# Reading a nanobody interface on a GIY-YIG nuclease family protein

A methionine sits one place from the end of the target sequence, and its flexible, nonpolar side chain meets both CDR1 and CDR3 of the starting binder. The target is a GIY-YIG nuclease family protein, possibly a single domain of it, and the binder is a nanobody of 118 residues. All structures and binding effects here are computed rather than measured, and they may be mistaken.

Target sequence: MERGGCIYIMSNYQRTTLYIGVTSDLRGRIYEHQNKVYPKSFTSKYNLTLCVYYEVYTSIEEAIDREKQLKKME

Starting nanobody: QVQLQESGGGLVQAGGSLRLSCTTSGFTDSILLLSWFRQAPGEEREFVGRILVVIDLIRYADSVKGRFTISRDNAKNTFYLQMNSLKTEDTAVYYCAAALVGDPNAYWGQGTQVTVSS

Co-folded model of the target and the binder:
């Protein structure tokens, strides 16, 4: 069964940089960012470990559309 | 109905300054992001800067860093773009755009012309 989707925004402690993402597993994805599971990623490079905002959608397709909209404006 | 209106554009000599305003109205939800873009004739729309309103996190395009400043006045529902040390290449129509909390739509103003003469 397909899970819903979330958009989320990560930032560093000093609030100087942000990353906008989309996931079907918000807790798991935040864990990966916080633990630098992908050490060459943007969030690992800039130490973006704080989730400062999220929105939940009933489908991942809706969340993907929202993420695309927000990325056009950042 | 959600509306954004830019104002403050005009003709200015190189080296001068202008302050643009983006007045927002008709909102049922909070603004998540407010962005400034510009477009010169025959060119694609270019990002200028934005503010992530929830934490007041501001980013500028490299071409305007140190010369332009984004700010806001919550009492007036207005965001500002202070443009200093203007150059002829800053000539464009300037737009503000907003994304709201929990609203899938993007909202755009109609634009205000800025013309920088040498």

Numbering runs sequentially along each chain and follows no antibody scheme. The methionine is target M73, touched by binder S35 and A99. Nearby, L32 and L33 of the binder's CDR1 rest on target L70. CDR2 covers target I9, V52 and the stretch from R15 to L18, while the CDR3 backbone hydrogen-bonds to target E55, R66 and Q69. Each trial mutates the current lead, the best design so far, and is judged against it.

## Around the target's M73, L18 and R15

Trial 1 makes A99E in CDR3, and the binder is now predicted to bind far less readily. The alanine lies against target M73, whereas the glutamate variant has no reliable modelled placement. A longer, charged side chain probably suits this nonpolar spot poorly, since burying a carboxylate means stripping away its water. The starting design remains the current lead.

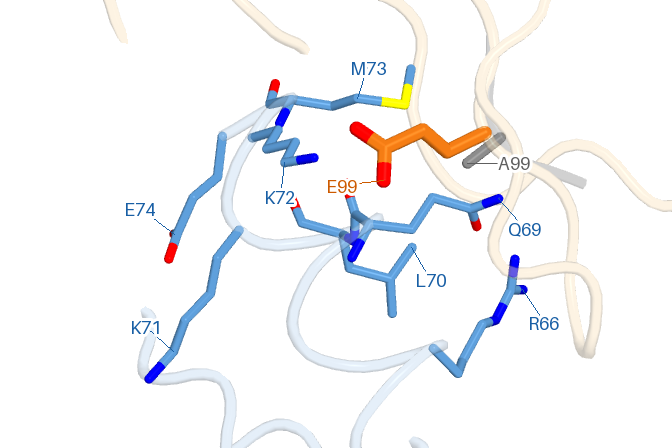
A99E overlaid on the earlier pose near target Q69, L70 and M73, with the old side chain gray, the new one orange and target residues blue. Here and below, any dashes link polar atoms that lie close in one sampled model; the description keeps to bonds found in a majority of the models.

Trial 2, the R50L and A98T variant, is dropped because it is expected to bind much worse. In the current lead, CDR2's R50 contacts target L18 and E74, and CDR3's A98 only grazes target M73. The variant cannot be placed with confidence, so neither its contacts nor the share of each mutation can be read.

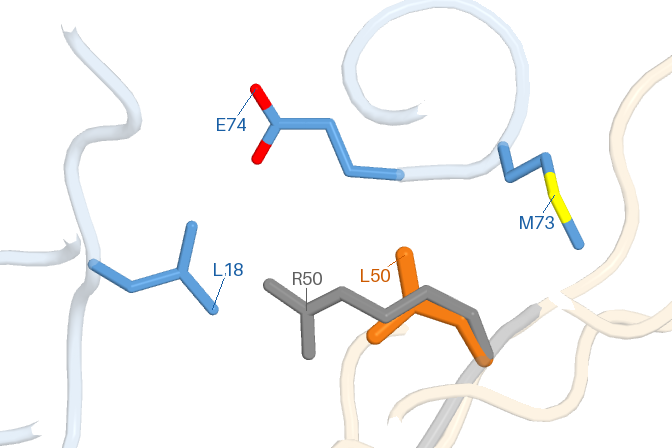
R50L superimposed on the earlier pose, beside target L18, M73 and E74.

Trial 3 introduces L57Y in CDR2, which weakens predicted affinity. The leucine lies along target R15, T16, T17 and L18, and no dependable pose emerges with tyrosine. A rigid ring may follow this loop less well than a smaller aliphatic side chain does. Leucine stays.

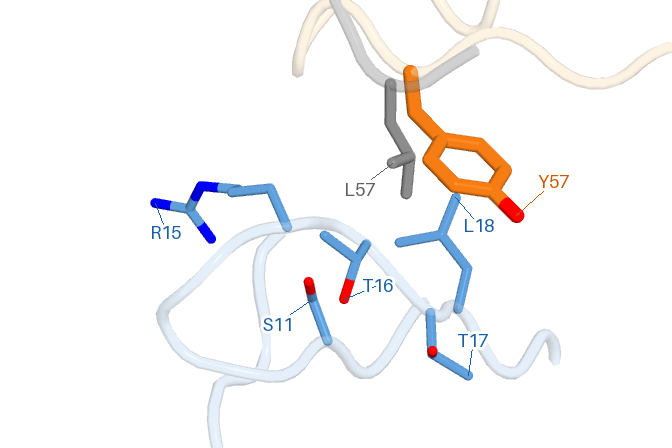
L57Y beside target R15, T16, T17 and L18.

Trial 4 combines I55D and L57W, and computed affinity is sharply down. Binder I55 normally touches target R15 and V52, next to the loop that binder L57 covers. One mutation adds charge and the other bulk, and either could spoil the fit, but the variant's position is too uncertain to tell. Neither is kept.

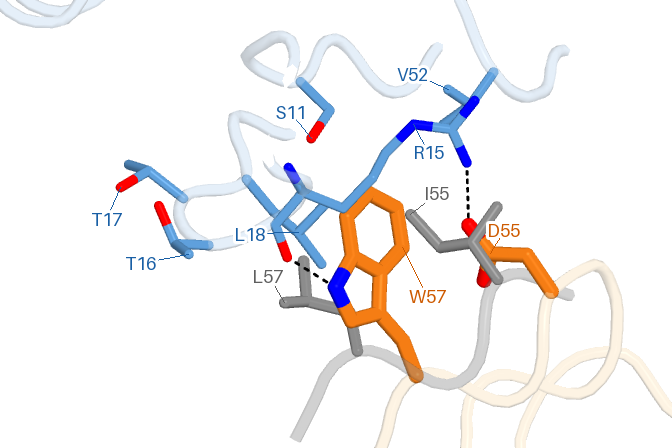
I55D and L57W with target R15 through L18 and V52.

Trial 5 tests R50W, and modelled binding moves downward from the current lead. Arginine reaches target L18 and E74, while the tryptophan variant finds no convincing placement. Arginine offers a nonpolar stem and a positive tip, a plausible match for a leucine beside a glutamate. Both replacements tried here lack that tip, and R50 is retained.

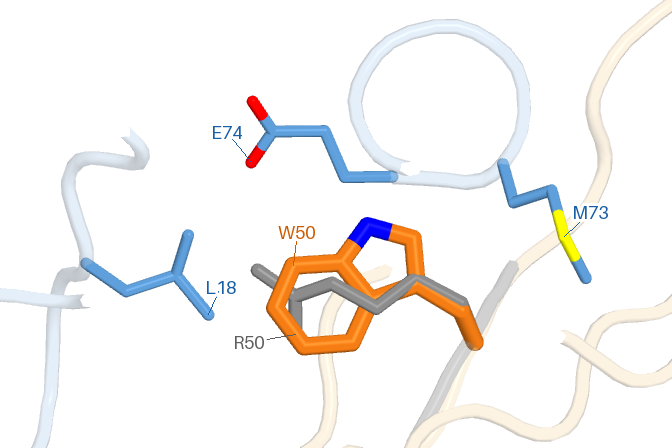
R50W laid onto the earlier pose, with target L18, M73 and E74.

## The target strand from V52 to E55 and its neighbours

For trial 6, G102L in CDR3, we would expect stronger binding than the current lead's. Glycine offers only a backbone hydrogen bond to target E55. Leucine preserves that bond and also lays its side chain against E55, a reminder that charged residues have carbon atoms to pack against. The added packing seems to outweigh a lost contact between binder A106 and target Q69. G102L is carried forward.

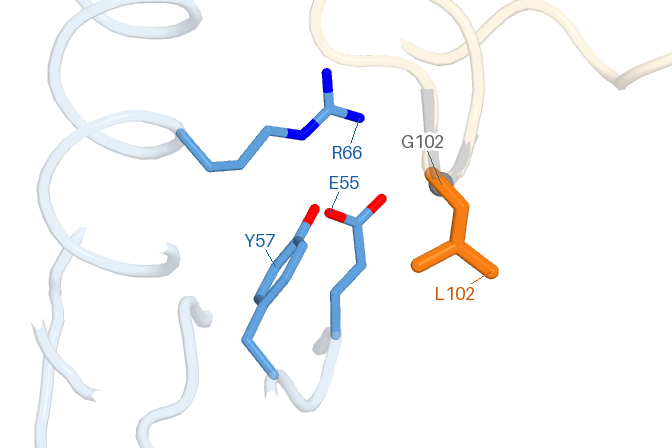
G102L with target E55, Y57 and R66.

Trial 7 makes V54I in CDR2, and the binder is now predicted to engage the target more readily. Valine scarcely reaches target V52, but isoleucine, one carbon larger, settles against target Y53. The extra reach probably closes a gap beside the aromatic residue. V54I joins G102L in the current lead.

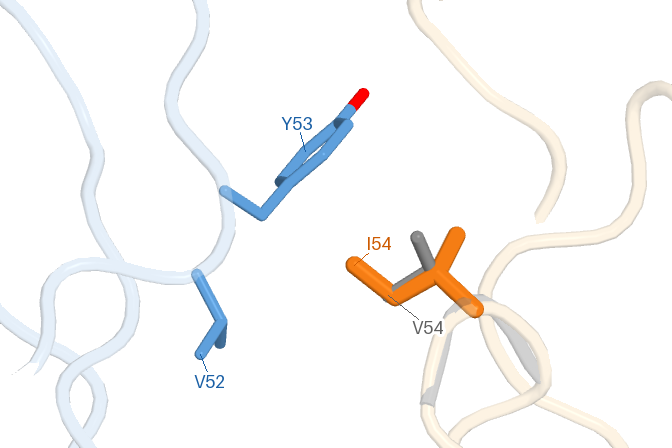
V54I next to target V52 and Y53.

Trial 8, the L57N and V101W variant, is set aside with much worse predicted binding. Binder N57 hydrogen-bonds to the backbone of target R15 and still touches L18, but gives up leucine's packing against R15 and T16. In CDR3, W101 contacts target Y53 as valine did. Elsewhere, binder L33 parts from target L70 and binder R50 from target L18. The new hydrogen bond apparently cannot repay the lost packing, though either mutation could be responsible.

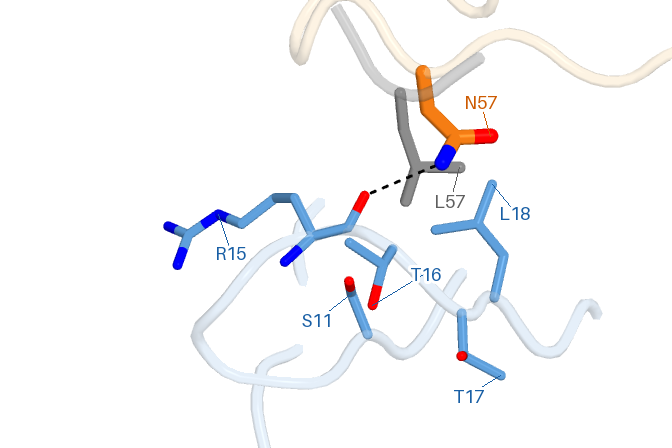
L57N beside target S11 and R15 through L18.

Trial 9 introduces I55K, which greatly weakens expected affinity. Lysine keeps the contact with target V52 but loses the one with target R15, perhaps because the positive charges repel. Binder L57 also leaves target T16, and binder V101 leaves target Y53. Fresh contacts from binder S35 and F37 to target M73 and E74, respectively, do not make up the difference, so isoleucine stays.

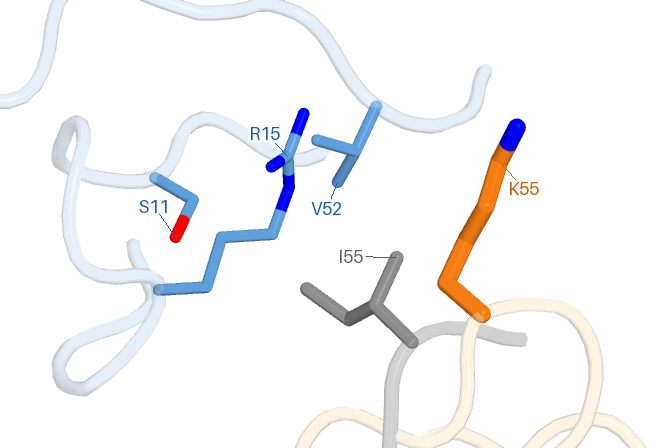
I55K with target S11, R15 and V52.

## The target's M73 and Y53

Trial 10 tries A99F, and computed affinity falls steeply. Alanine's methyl group fits against target M73, but with phenylalanine there is no trustworthy pose. Because this replacement is nonpolar, the result suggests that space is limited at position 99, quite apart from charge. The mutation is discarded.

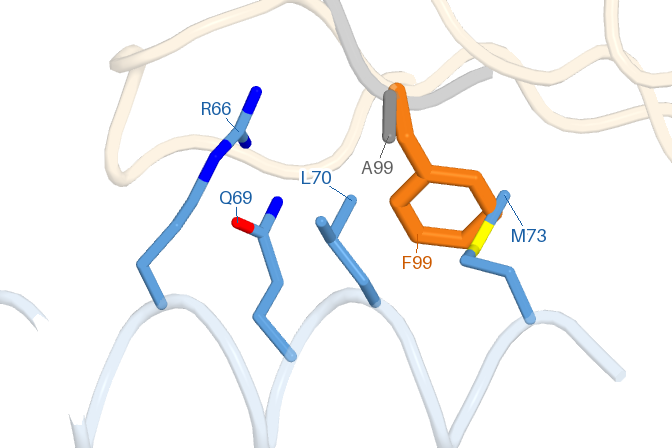
A99F overlaid on the earlier pose among target R66, Q69, L70 and M73.

In trial 11, I54T moves modelled binding downward. Isoleucine's contact with target Y53 disappears, and threonine makes no consistent contact in its place, although binder S35 and A97 gain packing against target M73. Threonine is about the size of valine and more polar, so both comparisons at this position point to a need for nonpolar reach. I54 remains.

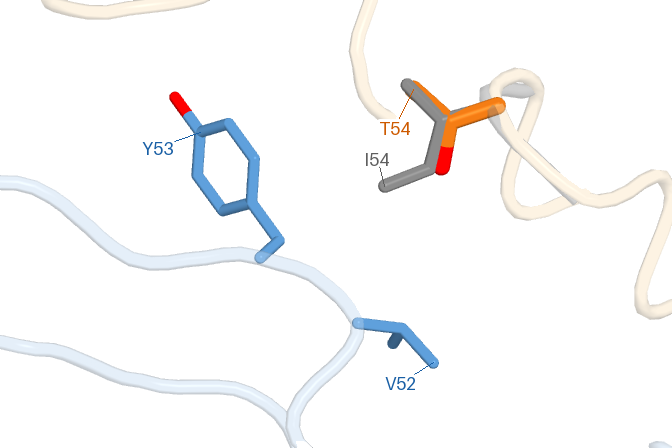
I54T beside target V52 and Y53.

## CDR3 along the target helix

For trial 12, A97E with D103Y, we would expect far weaker binding than the current lead's. Binder A97 just brushes target M73, and the backbone of binder D103 hydrogen-bonds to target R66. No reliable complex is obtained for the variant, which is dropped. A charge beside the methionine could be costly, as could exchanging an acid for a large ring near the arginine, but the trial cannot separate them.

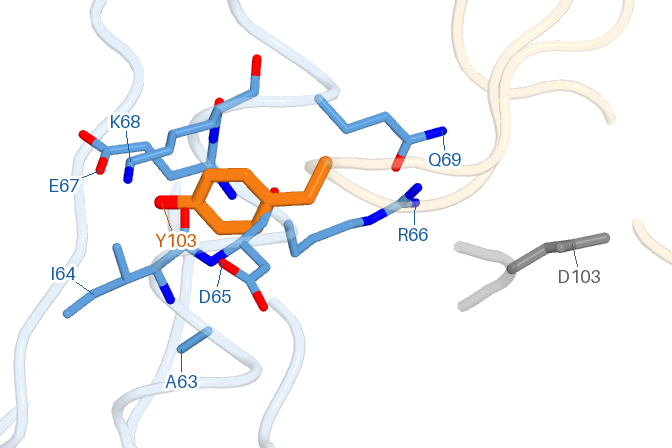
D103Y superimposed on the earlier pose, alongside target A63 through Q69.

Trial 13 makes A99V, and the binder is predicted to bind about as before. Valine touches target Q69 and L70 as well as M73, and binder A97 and W108 also come against that methionine. The contacts do not explain why this brings no gain. Position 99 appears to tolerate a small nonpolar addition, but the current lead keeps alanine.

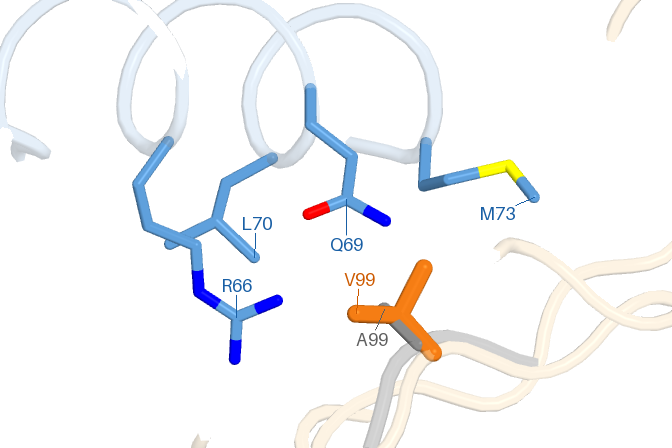
A99V among target R66, Q69, L70 and M73.

Trial 14, the A97V and P104L variant, is one to keep, as it is predicted to bind better. Binder V97 packs against target M73, which alanine hardly reached. Proline at 104 only skims target Q69 in the current lead, whereas leucine rests on target R66 and makes a backbone hydrogen bond to Q69. Farther off, framework residue F47 meets target M73, and binder R59 gains packing and a salt bridge with target E74. Fuller contact along the helix is a likely explanation, but the credit belongs to the pair, and both are carried forward.

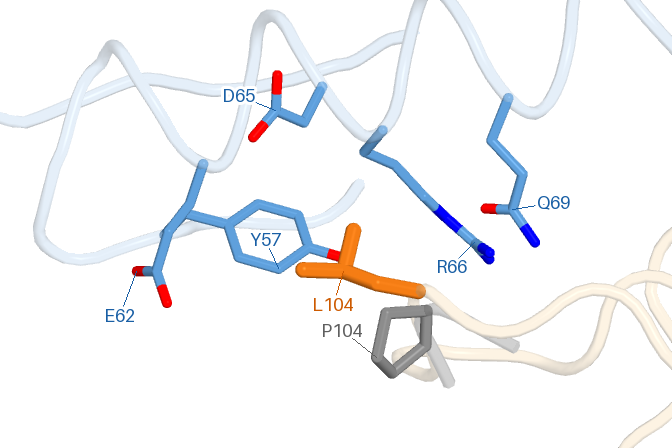
P104L with target E62, D65, R66 and Q69.

Trial 15 pairs L102N with the reversion L104P, which lowers predicted affinity. The backbone of binder N102 hydrogen-bonds to target Y53 and E55, and P104 keeps a bond to target Q69, but the leucines' packing on target E55 and R66 is gone. Binder D103 and N105 lose their backbone bonds to Q69, although binder A106 regains contact there, and binder R59 no longer packs against target E74. The lost packing and the altered loop contacts may both matter. Both leucines stay.

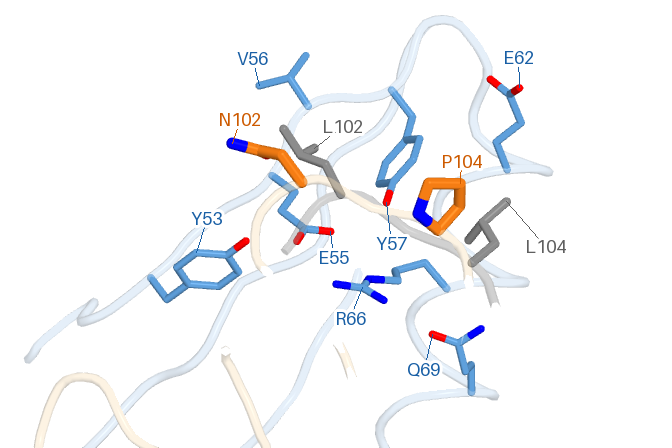
L102N and L104P with target Y53, E55, R66 and Q69.

Trial 16 tests A99R, and computed affinity is far down, so the current lead is unchanged. In place of alanine's contact with target M73, there is no pose firm enough to interpret. Acidic, aromatic and basic replacements have now all fared badly here, while valine is tolerated. Size is the simplest explanation that covers them all.

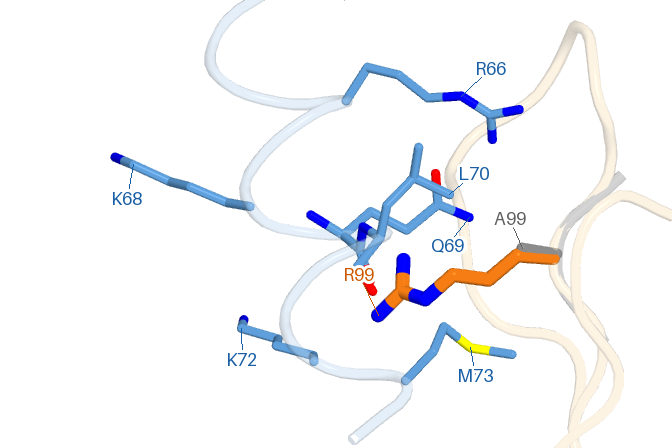
A99R laid onto the earlier pose near target Q69, L70, K72 and M73.

## The binder's leucines across the three loops

After trial 17's mutations, L52I and N105D, modelled binding moves a long way downward. In CDR2, L52 contacts target I9 and L18, but isoleucine reaches only L18. Binder R50, I55 and L57 lose contact with target L18, R15 and T16, respectively, while binder R50 gains target E74 and binder L102 gains target Y57. In CDR3, D105 keeps the backbone bond to target Q69. Branching closer to the backbone at 52 may unsettle CDR2, though the new charge at 105 could also contribute. Neither mutation is adopted.

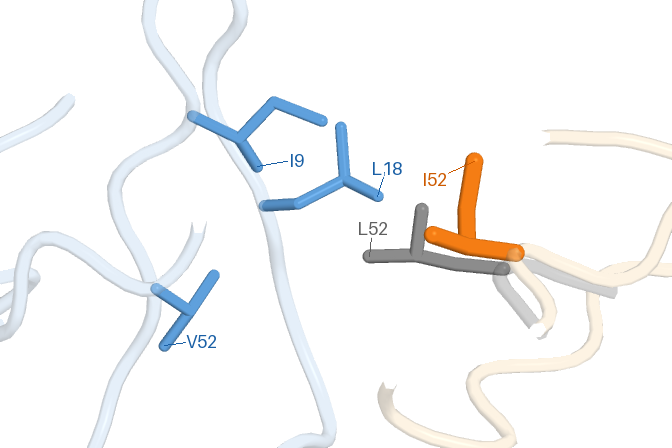
L52I with target I9, L18 and V52.

For trial 18, which restores the starting residues through L102G and L104P, we would expect much weaker binding than the current lead's. Both positions keep their backbone bonds but stop packing against target E55 and R66. Binder R59 loses its packing and salt bridge with target E74, and binder D103 its bond to target Q69, while binder A106 returns to Q69. Trial 15 differs only in having asparagine at 102 and suffers less, which suggests that even a polar side chain serves better there than flexible glycine. The leucines are retained.

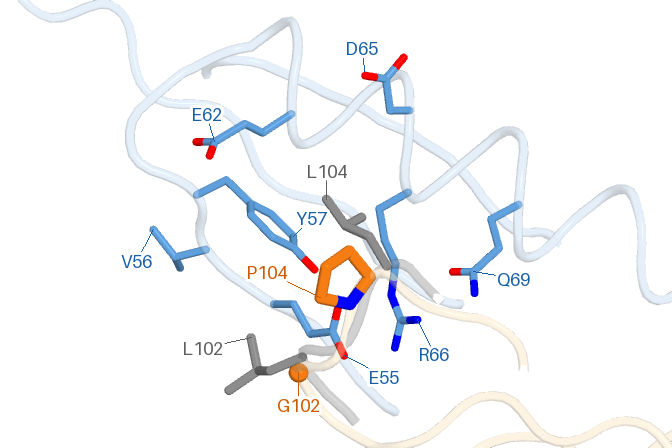
L102G and L104P with target E55, Y57, R66 and Q69.

Trial 19, the L32P and L34Y variant in CDR1, is rejected with far worse predicted binding. Binder L32 spans target Y53 and L70, whereas binder L34 has no lasting target contact. The variant's placement is unresolved. Proline might distort the loop and remove that bridge, or tyrosine might disturb the nanobody's own packing.

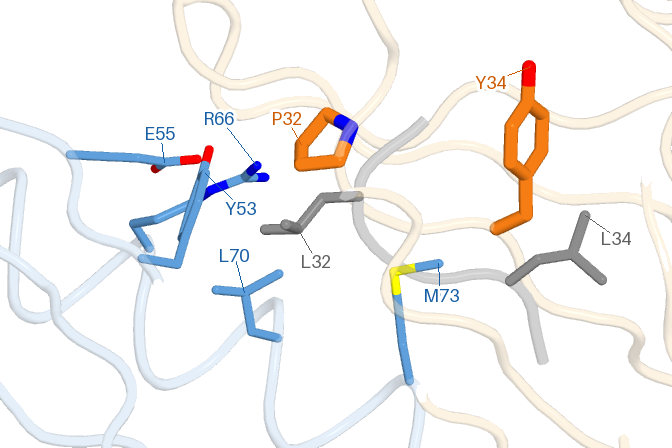
L32P and L34Y near target Y53, L70 and M73.

## The interface as a whole

The best design overall is the one from trial 14, carrying V54I, A97V, G102L and P104L. It is predicted to bind far better than the starting nanobody, with moderate confidence in the modelled interface.

Final nanobody: QVQLQESGGGLVQAGGSLRLSCTTSGFTDSILLLSWFRQAPGEEREFVGRILVIIDLIRYADSVKGRFTISRDNAKNTFYLQMNSLKTEDTAVYYCVAALVLDLNAYWGQGTQVTVSS

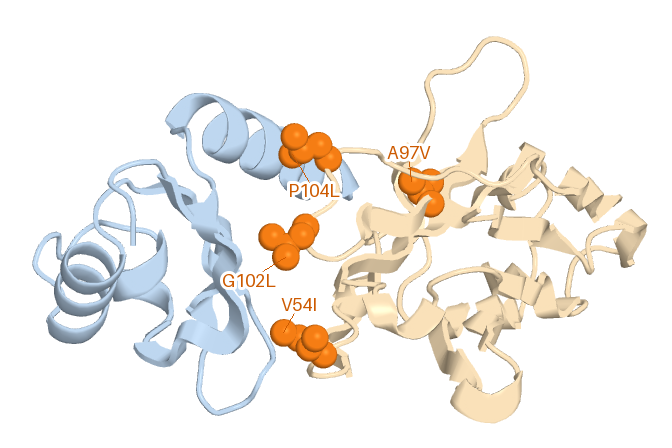
The whole final complex, with the target pale blue, the binder pale orange and the side chains from V54I, A97V, G102L and P104L as orange spheres.

The predictions favor aliphatic side chains of carefully matched size. Around target M73, they favor a small residue at binder position 99, alanine or valine, with binder L33, S35, F37, F47 and V97 completing the surroundings. Binder R50 and R59 supply positive partners for target E74. In CDR2, the preferred set is isoleucine at 54 to reach target Y53, isoleucine at 55 against target R15 and V52, and leucines at 52 and 57 around target L18. Binder L32 and V101 also cover target Y53. CDR3 does best when its backbone bonds to target E55, R66 and Q69 are joined by leucine packing from 102 and 104, though the gain from L104 is seen only together with V97.

The predictions argue against large side chains at binder position 99, tryptophan at 50, threonine at 54, charge at 55, aromatic rings at 57 and glycine at 102. Caution about changing binder L32, L52 and D103 rests on paired mutations and is less certain. Variants that gain a hydrogen bond while giving up nonpolar packing are also predicted to bind more weakly.